# Tuning a minibinder against a Xanthomonas PPC domain

A methionine lies on a strand of the target, a PPC domain-containing protein from Xanthomonas, offering a flexible, greasy side chain for a binder to cover. It shares the site with a tyrosine, a threonine and several arginines. All structures and binding outcomes described here came from computed predictions, not from measurements.

Target sequence: TDAKAALEAVLVEPCDPATESCAPTAIALTNKAPLAGLSGTYGSSTLYSFEAKAGAVLSFMTYGGTGDVSVYVSYEAEPSATSFDAKSTRPGNSETVRFTAPKAGTYYIKLVGASDYAKLTLVARQ

Starting minibinder, 73 residues: SIEFDGYTVEIFVVEDEDGNIVLIFLVIDPDGEQYMFIFTFPGDGVTVEEVEEEAERNARAYAEILIRYIRAN

In silico complex, binder last:
């Protein structure tokens, strides 16, 4: 079993983001379950995901803490500051992104530090 | 949600990881600007469903208060 496990680890191709397009590593959000205590430095980014149902209004919200966070969201793709379906980049940490007719599937939410931020809460609601 | 005077007000209630009830009002003005008002209180003796039902029952009154606050600031 040890030899089998070692061989299986070698035969699994690791994803190298420098040379490949990799599925994004994201922290999964649960509907109506706030994720608190989040922090980041200026320019840093952290990626979250949410499995949405079609049709019901979908909201992603941040609030609380200190600093200035920006929120970028895309359907079935990793968002960035230059490529997104929706964003919220207000001064401070009170950010909202709303989809009135979402599609079923995975939404990716990227938090980017517009400054250092700390003690931020992120919640998805549908 | 409710609509009042060209505004849309959505109410939702969640429980945080500490068991507190978090009541969120999302107000969208006629220009599409979004304002978020958050009230957190201990969840002892009440459920998310009870708070949501009460908030929705009084949604018009809450909306009027929040819209006045937005207009004043």
């Amino acid at each position: 079993t040890d030899a089998k496990a070692a061989l299986e680890a070698v035969l699994v191709e690791p994803c190298d983001p420098a040379t490949e397009s990799c599925a994004p590593t994201a922290i999964a959000l649960t509907n109506k379950a706030p994720l608190a205590g989040l922090s980041g430095t200026y320019g840093s980014s952290t990626l979250y995901s949410f499995e949405a149902k079609a049709g019901a209004v979908l909201s992603f919200m941040t609030y609380g803490g200190t600093g200035d966070v920006s929120v970028y969201v895309s359907y079935e793709a990793e968002p960035s500051a230059t490529s997104f379906d929706a964003k919220s980049t207000r001064p401070g940490n009170s950010e909202t992104v709303r989809f009135t007719a979402p599609k079923a599937g995975t939404y990716y939410i990227k938090l980017v530090g517009a400054s250092d931020y700390a003690k931020l809460t992120l919640v998805a609601r549908q | 949600s409710i609509e009042f005077d060209g505004y849309t007000v959505e109410i939702f209630v969640v429980e945080d990881e500490d068991g507190n009830i978090v009541l969120i009002f999302l107000v969208i003005d006629p220009d599409g600007e979004q304002y978020m008002f958050i009230f957190t209180f201990p969840g002892d003796g009440v459920t998310v469903e009870e708070v949501e039902e009460e908030a929705e029952r009084n949604a018009r009154a809450y909306a009027e208060i929040l819209i006045r606050y937005i207009r004043a600031n």

The starting binder met the target with its second, third and fourth strands. On strand 2, Glu10 formed a salt bridge with target Arg98, Phe12 lay against target Met61 and Arg125, and Val14 reached target Lys32 and Pro34. On strand 3, Leu26 and Ile28 rested on target Thr96 and Arg98, respectively. Strand 4 supplied polar contacts through Glu33 and Gln34, and hydrophobic ones through Met36 and Ile38.

A script chose the changes. Each variant was built on the best design so far, called the working design, and compared with it.

1. Here was the takeaway for F12L+I28F+E52Y: predicted binding deteriorated. The binder gave up the aromatic ring that had covered target Met61 and Arg125, and gained rings beside target Arg98 and on its own helix. The variant could not be placed reliably on the target, so the responsible change was unclear. The starting sequence remained the working design.

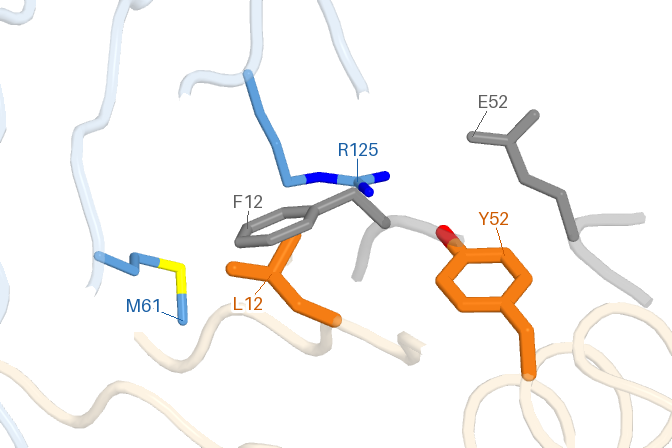
F12L and E52Y are shown with target Met61 and Arg125, with old side chains in gray, new ones in orange and target residues in blue. Dashes in these pictures mark polar contacts in a single prediction; a bond that most other predictions lack is treated as absent in the text.

2. The computed outcome of F12W+I24W+I38M for engagement of the target was a loss. Binder Phe12 had sat against target Met61, Ile24 had grazed that same methionine, and Ile38 had met target Tyr63. Two tryptophans may have crowded this patch, but the prediction gave no dependable arrangement in which to check that. All three changes were dropped.

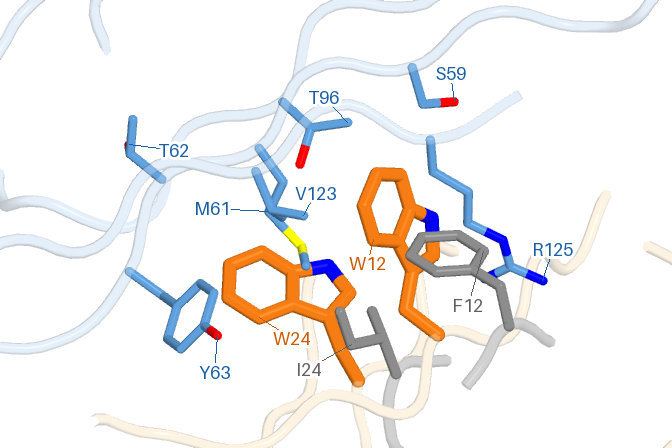
F12W and I24W appear among target residues including Met61, Tyr63 and Arg125.

3. The V14M+E15R variant was expected to bind on par with the working design. Binder Met14 kept the valine's contact with target Pro34 but not with Lys32, while Arg15 only brushed the proline, as the glutamate had. Target Tyr63 exchanged binder Met36 for Val22 as a partner. Neither change was kept.

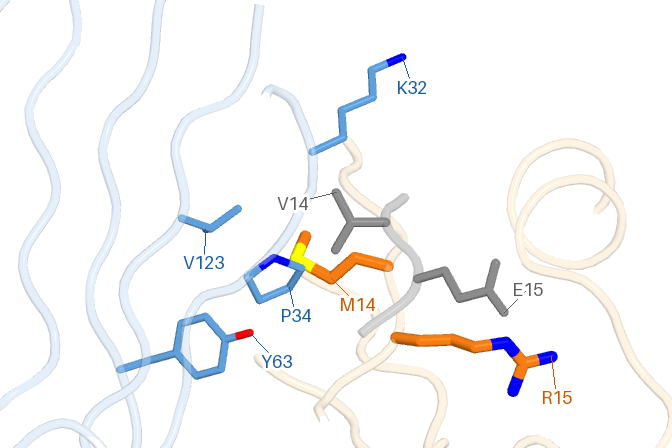
V14M and E15R are drawn with target Lys32, Pro34, Tyr63 and Val123.

4. For E10W, the takeaway was that modelled binding deteriorated. Binder Glu10 had paired its negative charge with target Arg98, and with tryptophan there the complex had no trustworthy arrangement. The lost charge, the added bulk or both could have been responsible. The working design kept its glutamate.

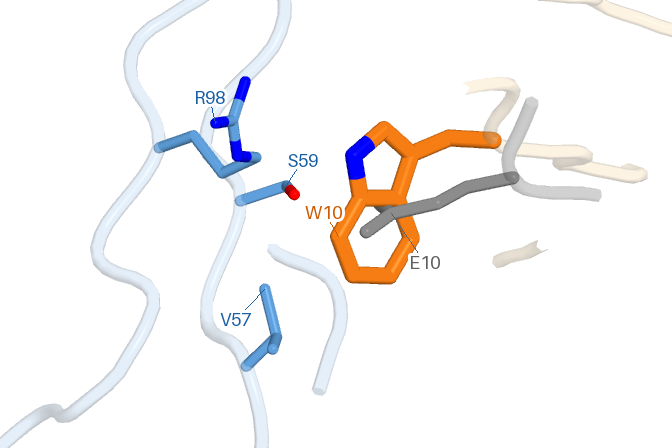
E10W is shown beside target Val57, Ser59 and Arg98.

5. The predicted outcome of I38V for engagement was an improvement. Though a carbon smaller, Val38 on binder strand 4 still rested against target Tyr63. Binder Val22 also reached that ring, while Met36 lost touch with target Tyr63 and Thr96. The smaller side chain may have let the strands settle more comfortably around the tyrosine. This variant became the working design.

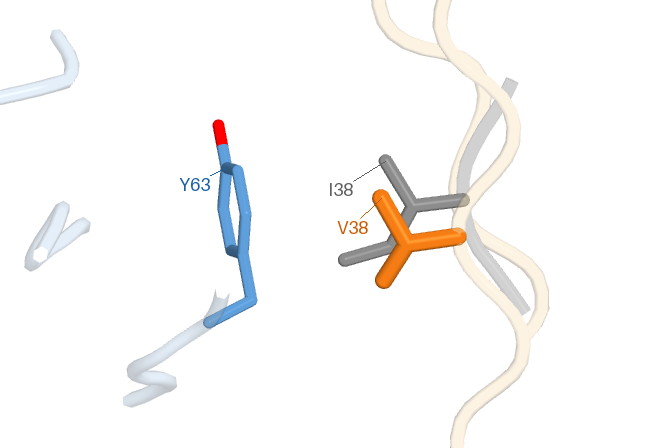
I38V is shown with target Tyr63.

6. The V14M+D16A+G32D variant was predicted to bind more strongly than the working design. Binder Val14 had by then touched only target Pro34, whereas the longer, flexible Met14 reached target Lys32, Pro34, Val123 and Arg125. Binder Ile24 also gained target Tyr63, and packing against target Thr96 passed from binder Gln34 to Met36. Positions 16 and 32 of the binder made no lasting contact before or after. Methionine was a plausible contributor, but it had brought no gain in variant 3 and was never tested alone. All three changes were carried forward.

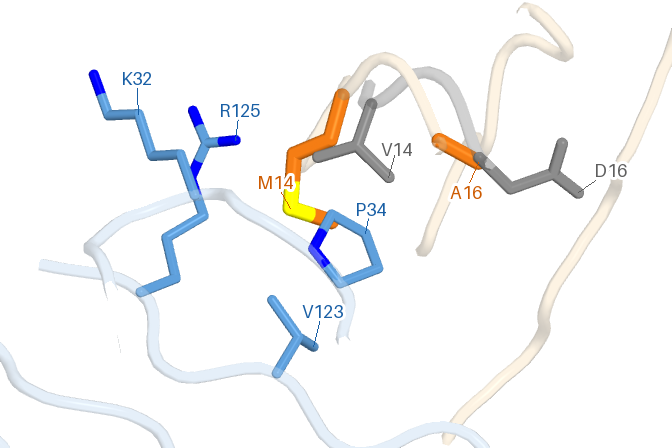
V14M and D16A appear with target Lys32, Pro34, Val123 and Arg125.

7. With V13T+E15D+Q34M, computed binding held steady. Binder Met34 preserved the backbone hydrogen bond to target Arg90 and the packing against Arg98, but replaced glutamine's hydrogen bond to target Thr96 with a nonpolar contact. Binder Met36 slipped off that threonine, and positions 13 and 15 stayed at the fringe of the interface. Gains and losses may have cancelled, and the working design stood.

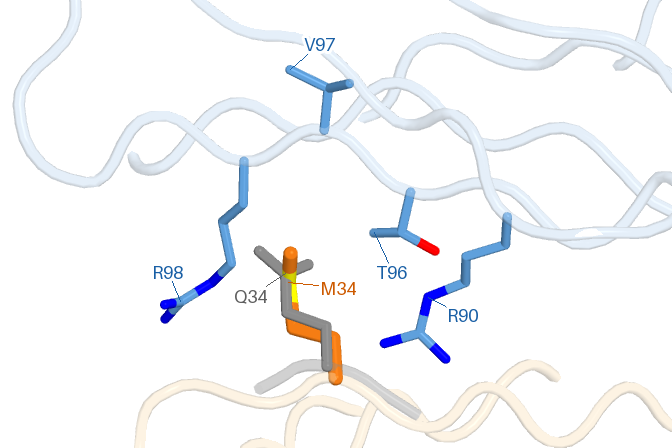
Q34M is drawn with target Arg90, Thr96, Val97 and Arg98.

8. The modelled outcome of F12Y+E15D for engagement was a large loss. Binder Phe12 had nestled among target Ser59, Met61 and Arg125, and the variant could not be positioned with any certainty. Because E15D had been tolerated in variant 7, suspicion fell on the tyrosine, whose extra hydroxyl may have lacked room or a hydrogen-bonding partner. Both changes were discarded.

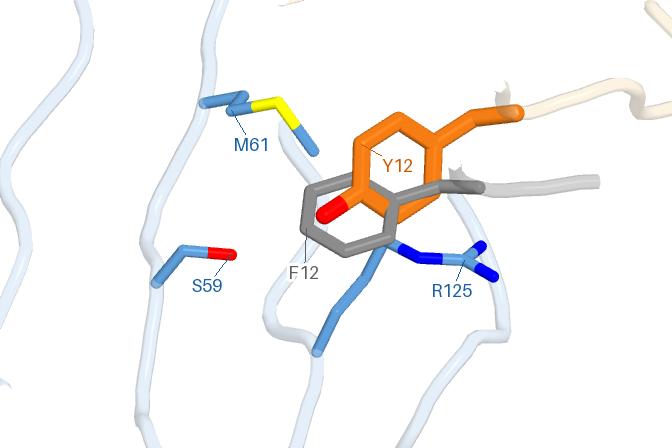
F12Y is shown with target Ser59, Met61 and Arg125.

9. The I2V+Q34H variant was expected to show stronger binding than the working design. Binder His34 kept the backbone hydrogen bond to target Arg90 and gave up packing against Arg98. It both hydrogen-bonded to target Thr96 and pressed against it, a double role that suits a flat, polar ring. Binder position 2, on strand 1, had no stable target contact, making histidine the likelier cause, though not a proven one. Both changes were kept.

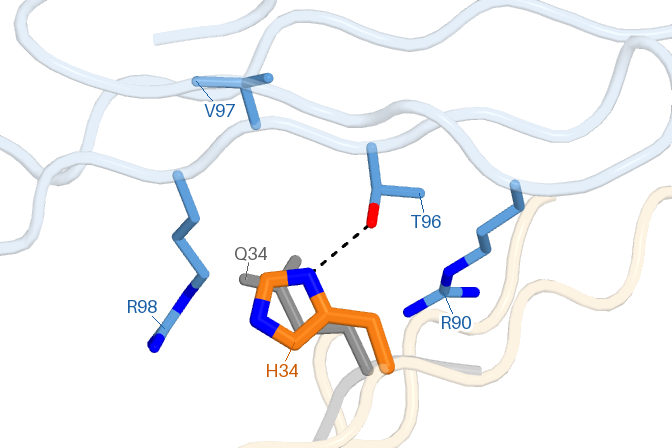
Q34H appears beside target Arg90, Thr96, Val97 and Arg98.

10. The takeaway for A16D+E17Q+T40I was that predicted binding improved. The binder's restored Asp16 leaned on target Pro34, and Gln17, in the adjoining loop, touched target Leu35 and hydrogen-bonded to the backbone of Ala36. Binder Ile40 skimmed target Tyr63. None of these positions had held a steady contact before, so a wider footprint may have outweighed binder Phe12 losing target Ser59. All three changes entered the working design.

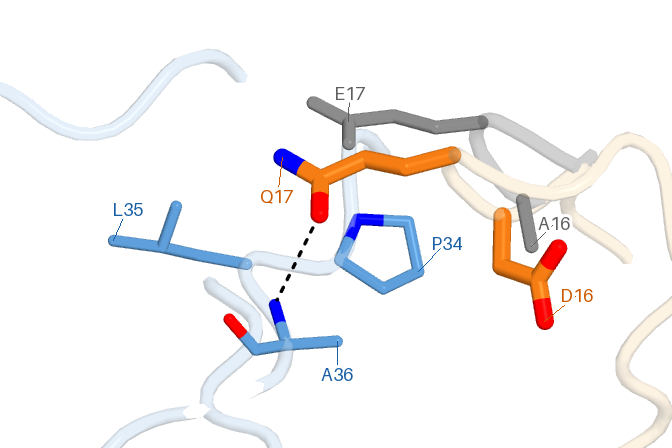
E17Q and A16D are drawn with target Pro34, Leu35 and Ala36.

11. The computed outcome of E10D+A55F for engagement was an improvement. Binder Asp10 held the salt bridge to target Arg98 with a shorter side chain, while helix position 55 made no persistent target contact as either residue. Binder Phe12 regained target Ser59, and Asp16 left target Pro34. A shorter acid might have seated the strand better, or the new ring might have firmed up the binder's fold, but the contacts did not settle it. Both changes were carried forward.

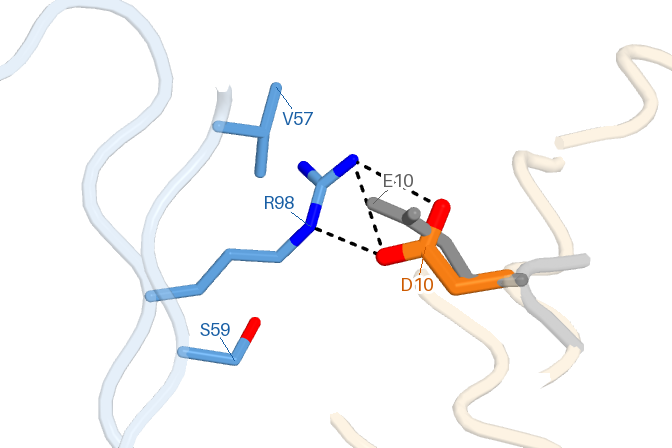
E10D is shown with target Val57, Ser59 and Arg98.

12. The V13E variant was predicted to bind about as well as the working design. Where binder Val13 had grazed target Arg125, Glu13 made a backbone hydrogen bond to it. However, the salt bridge that binder Glu52 had by then formed with that arginine disappeared, as did the packing of binder Phe12 on target Ser59 and binder His34 on target Thr96. The trade appeared to be even, and the change was not kept.

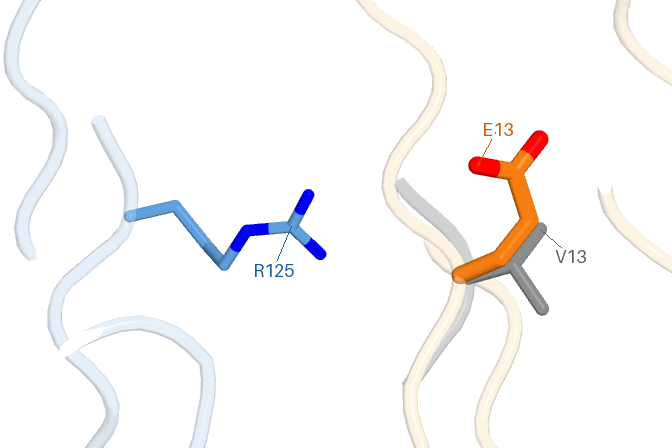
V13E appears next to target Arg125.

13. For T8I+Y35H+E50Q, modelled binding held steady. Binder position 8 only brushed target Arg98, as either threonine or isoleucine. Binder His35 gained a glancing contact with target Arg90, and position 50 on the binder's helix had no regular partner on the target. These peripheral changes seemed to matter little and were left behind.

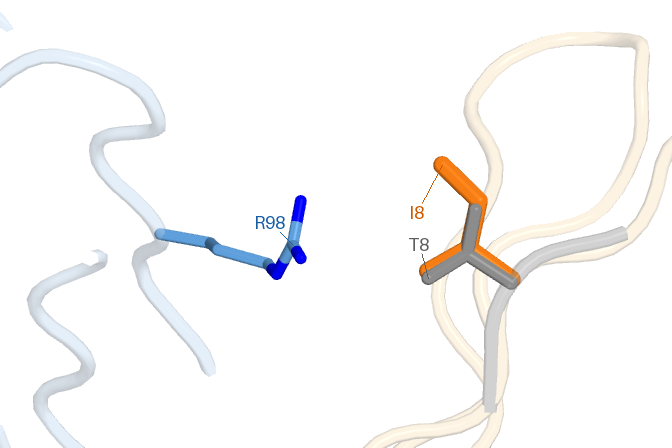
T8I is drawn with target Arg98.

14. The predicted outcome of F12I+Q17W for engagement was a loss. Binder Ile12 still met target Met61 and Arg125 but no longer reached Ser59. Binder Met14 and Glu52 both lost target Arg125, and His34 stopped packing against target Thr96. Binder Gln17 no longer had a steady contact in the working design, and tryptophan made none either. The likelier explanation was that a branched side chain could not replace the broad ring at position 12. Neither change was kept.

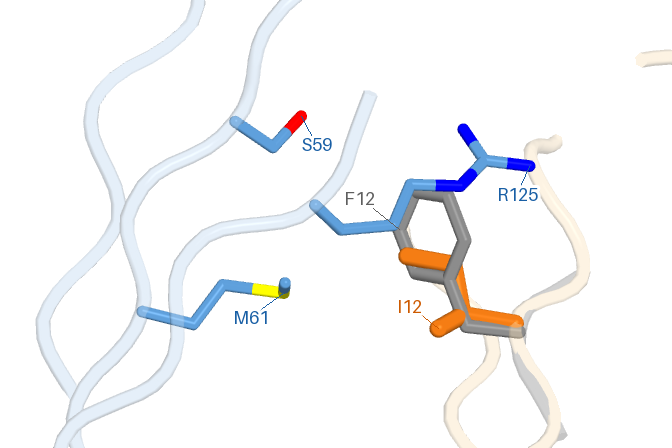
F12I is shown among target Ser59, Met61 and Arg125.

15. The L26F+E52D variant was expected to bind far more weakly than the working design. On strand 3, binder Phe26 reached target Arg98 as well as Thr96, but the threonine lost its hydrogen bond and packing with binder His34. Binder Met36 also left it, shifting to target Tyr63. On the helix, the shorter Asp52 lost the salt bridge to target Arg125. Crowding around the threonine and the broken charge pair were both plausible causes, and both changes were dropped.

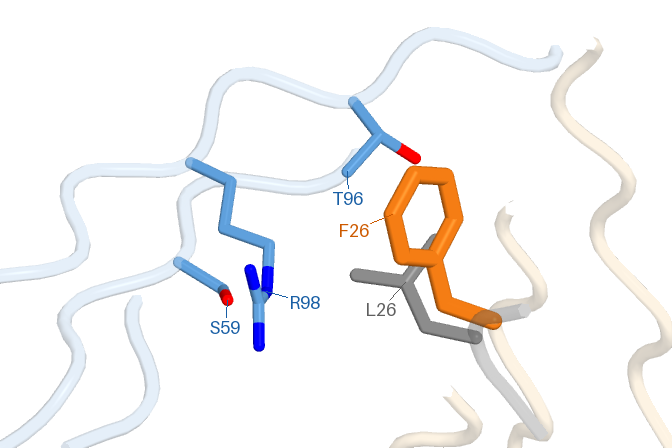
L26F appears with target Ser59, Thr96 and Arg98.

16. Here was the takeaway for E15Q+I28K: computed binding deteriorated sharply. Binder Ile28 had lain against target Arg98, whereas Lys28 found no stable contact, perhaps because the positive charges repelled each other. Binder His34 lost its hydrogen bond to target Thr96 and Phe12 lost target Ser59, although binder Val22 gained target Tyr63. Position 15 remained marginal, which pointed toward the lysine as the cause. The working design was unchanged.

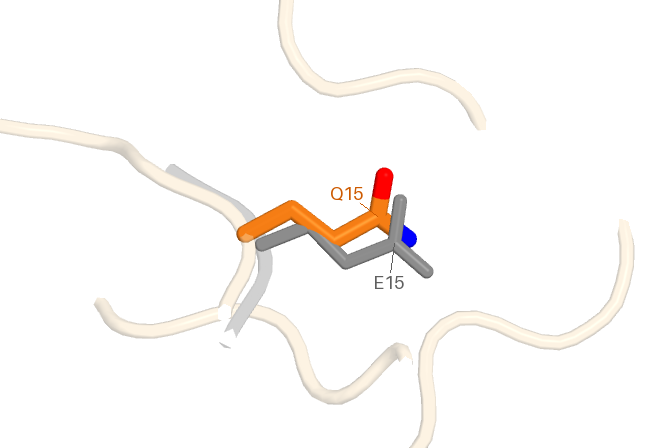
E15Q is shown on the binder, with no target residue near enough to be drawn.

The best design overall was variant 11, whose predicted binding was far better than that of the start and whose interface was modelled with confidence. It carried I2V+E10D+V14M+E17Q+G32D+Q34H+I38V+T40I+A55F, with position 16 back at its original aspartate.

Final sequence: SVEFDGYTVDIFVMEDQDGNIVLIFLVIDPDDEHYMFVFIFPGDGVTVEEVEEEFERNARAYAEILIRYIRAN

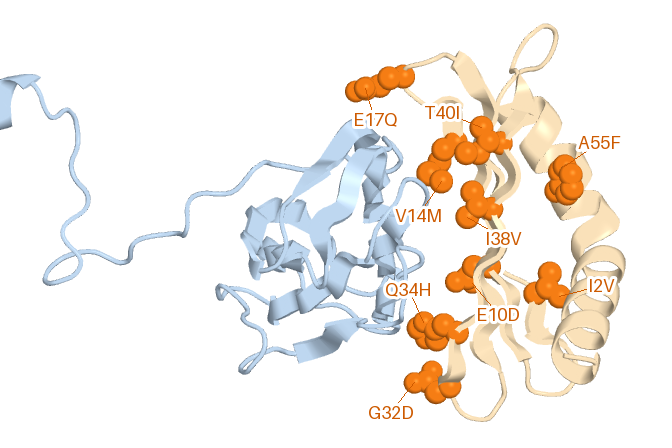
The whole final complex shows the target in pale blue and the binder in pale orange, with side chains that differ from the start as orange spheres.

For this target, the predictions favored a hydrophobic sheet face supported by two acids: binder Asp10 paired with target Arg98, and binder Glu52 with target Arg125. Phenylalanine at position 12 covered target Ser59, Met61 and Arg125, with a flexible Met14 extending the packing to target Lys32 and Val123. Moderately sized nonpolar residues, Ile24, Leu26, Ile28, Met36 and Val38, covered target Met61, Tyr63, Thr96 and Arg98. Among the improvements, only valine at 38 was isolated as a single change. At position 34, the favored design had a histidine that both hydrogen-bonded to target Thr96 and packed against it, alongside a backbone hydrogen bond to target Arg90.

The predictions argued against trading the acid at binder position 10 for tryptophan. Every variant that replaced Phe12 also fared worse, whether with leucine, isoleucine, tyrosine or tryptophan, though each carried other changes. With the same caution, they disfavored bulky rings at positions 24, 26 and 28, a positive charge facing target Arg98, and a shorter acid at position 52.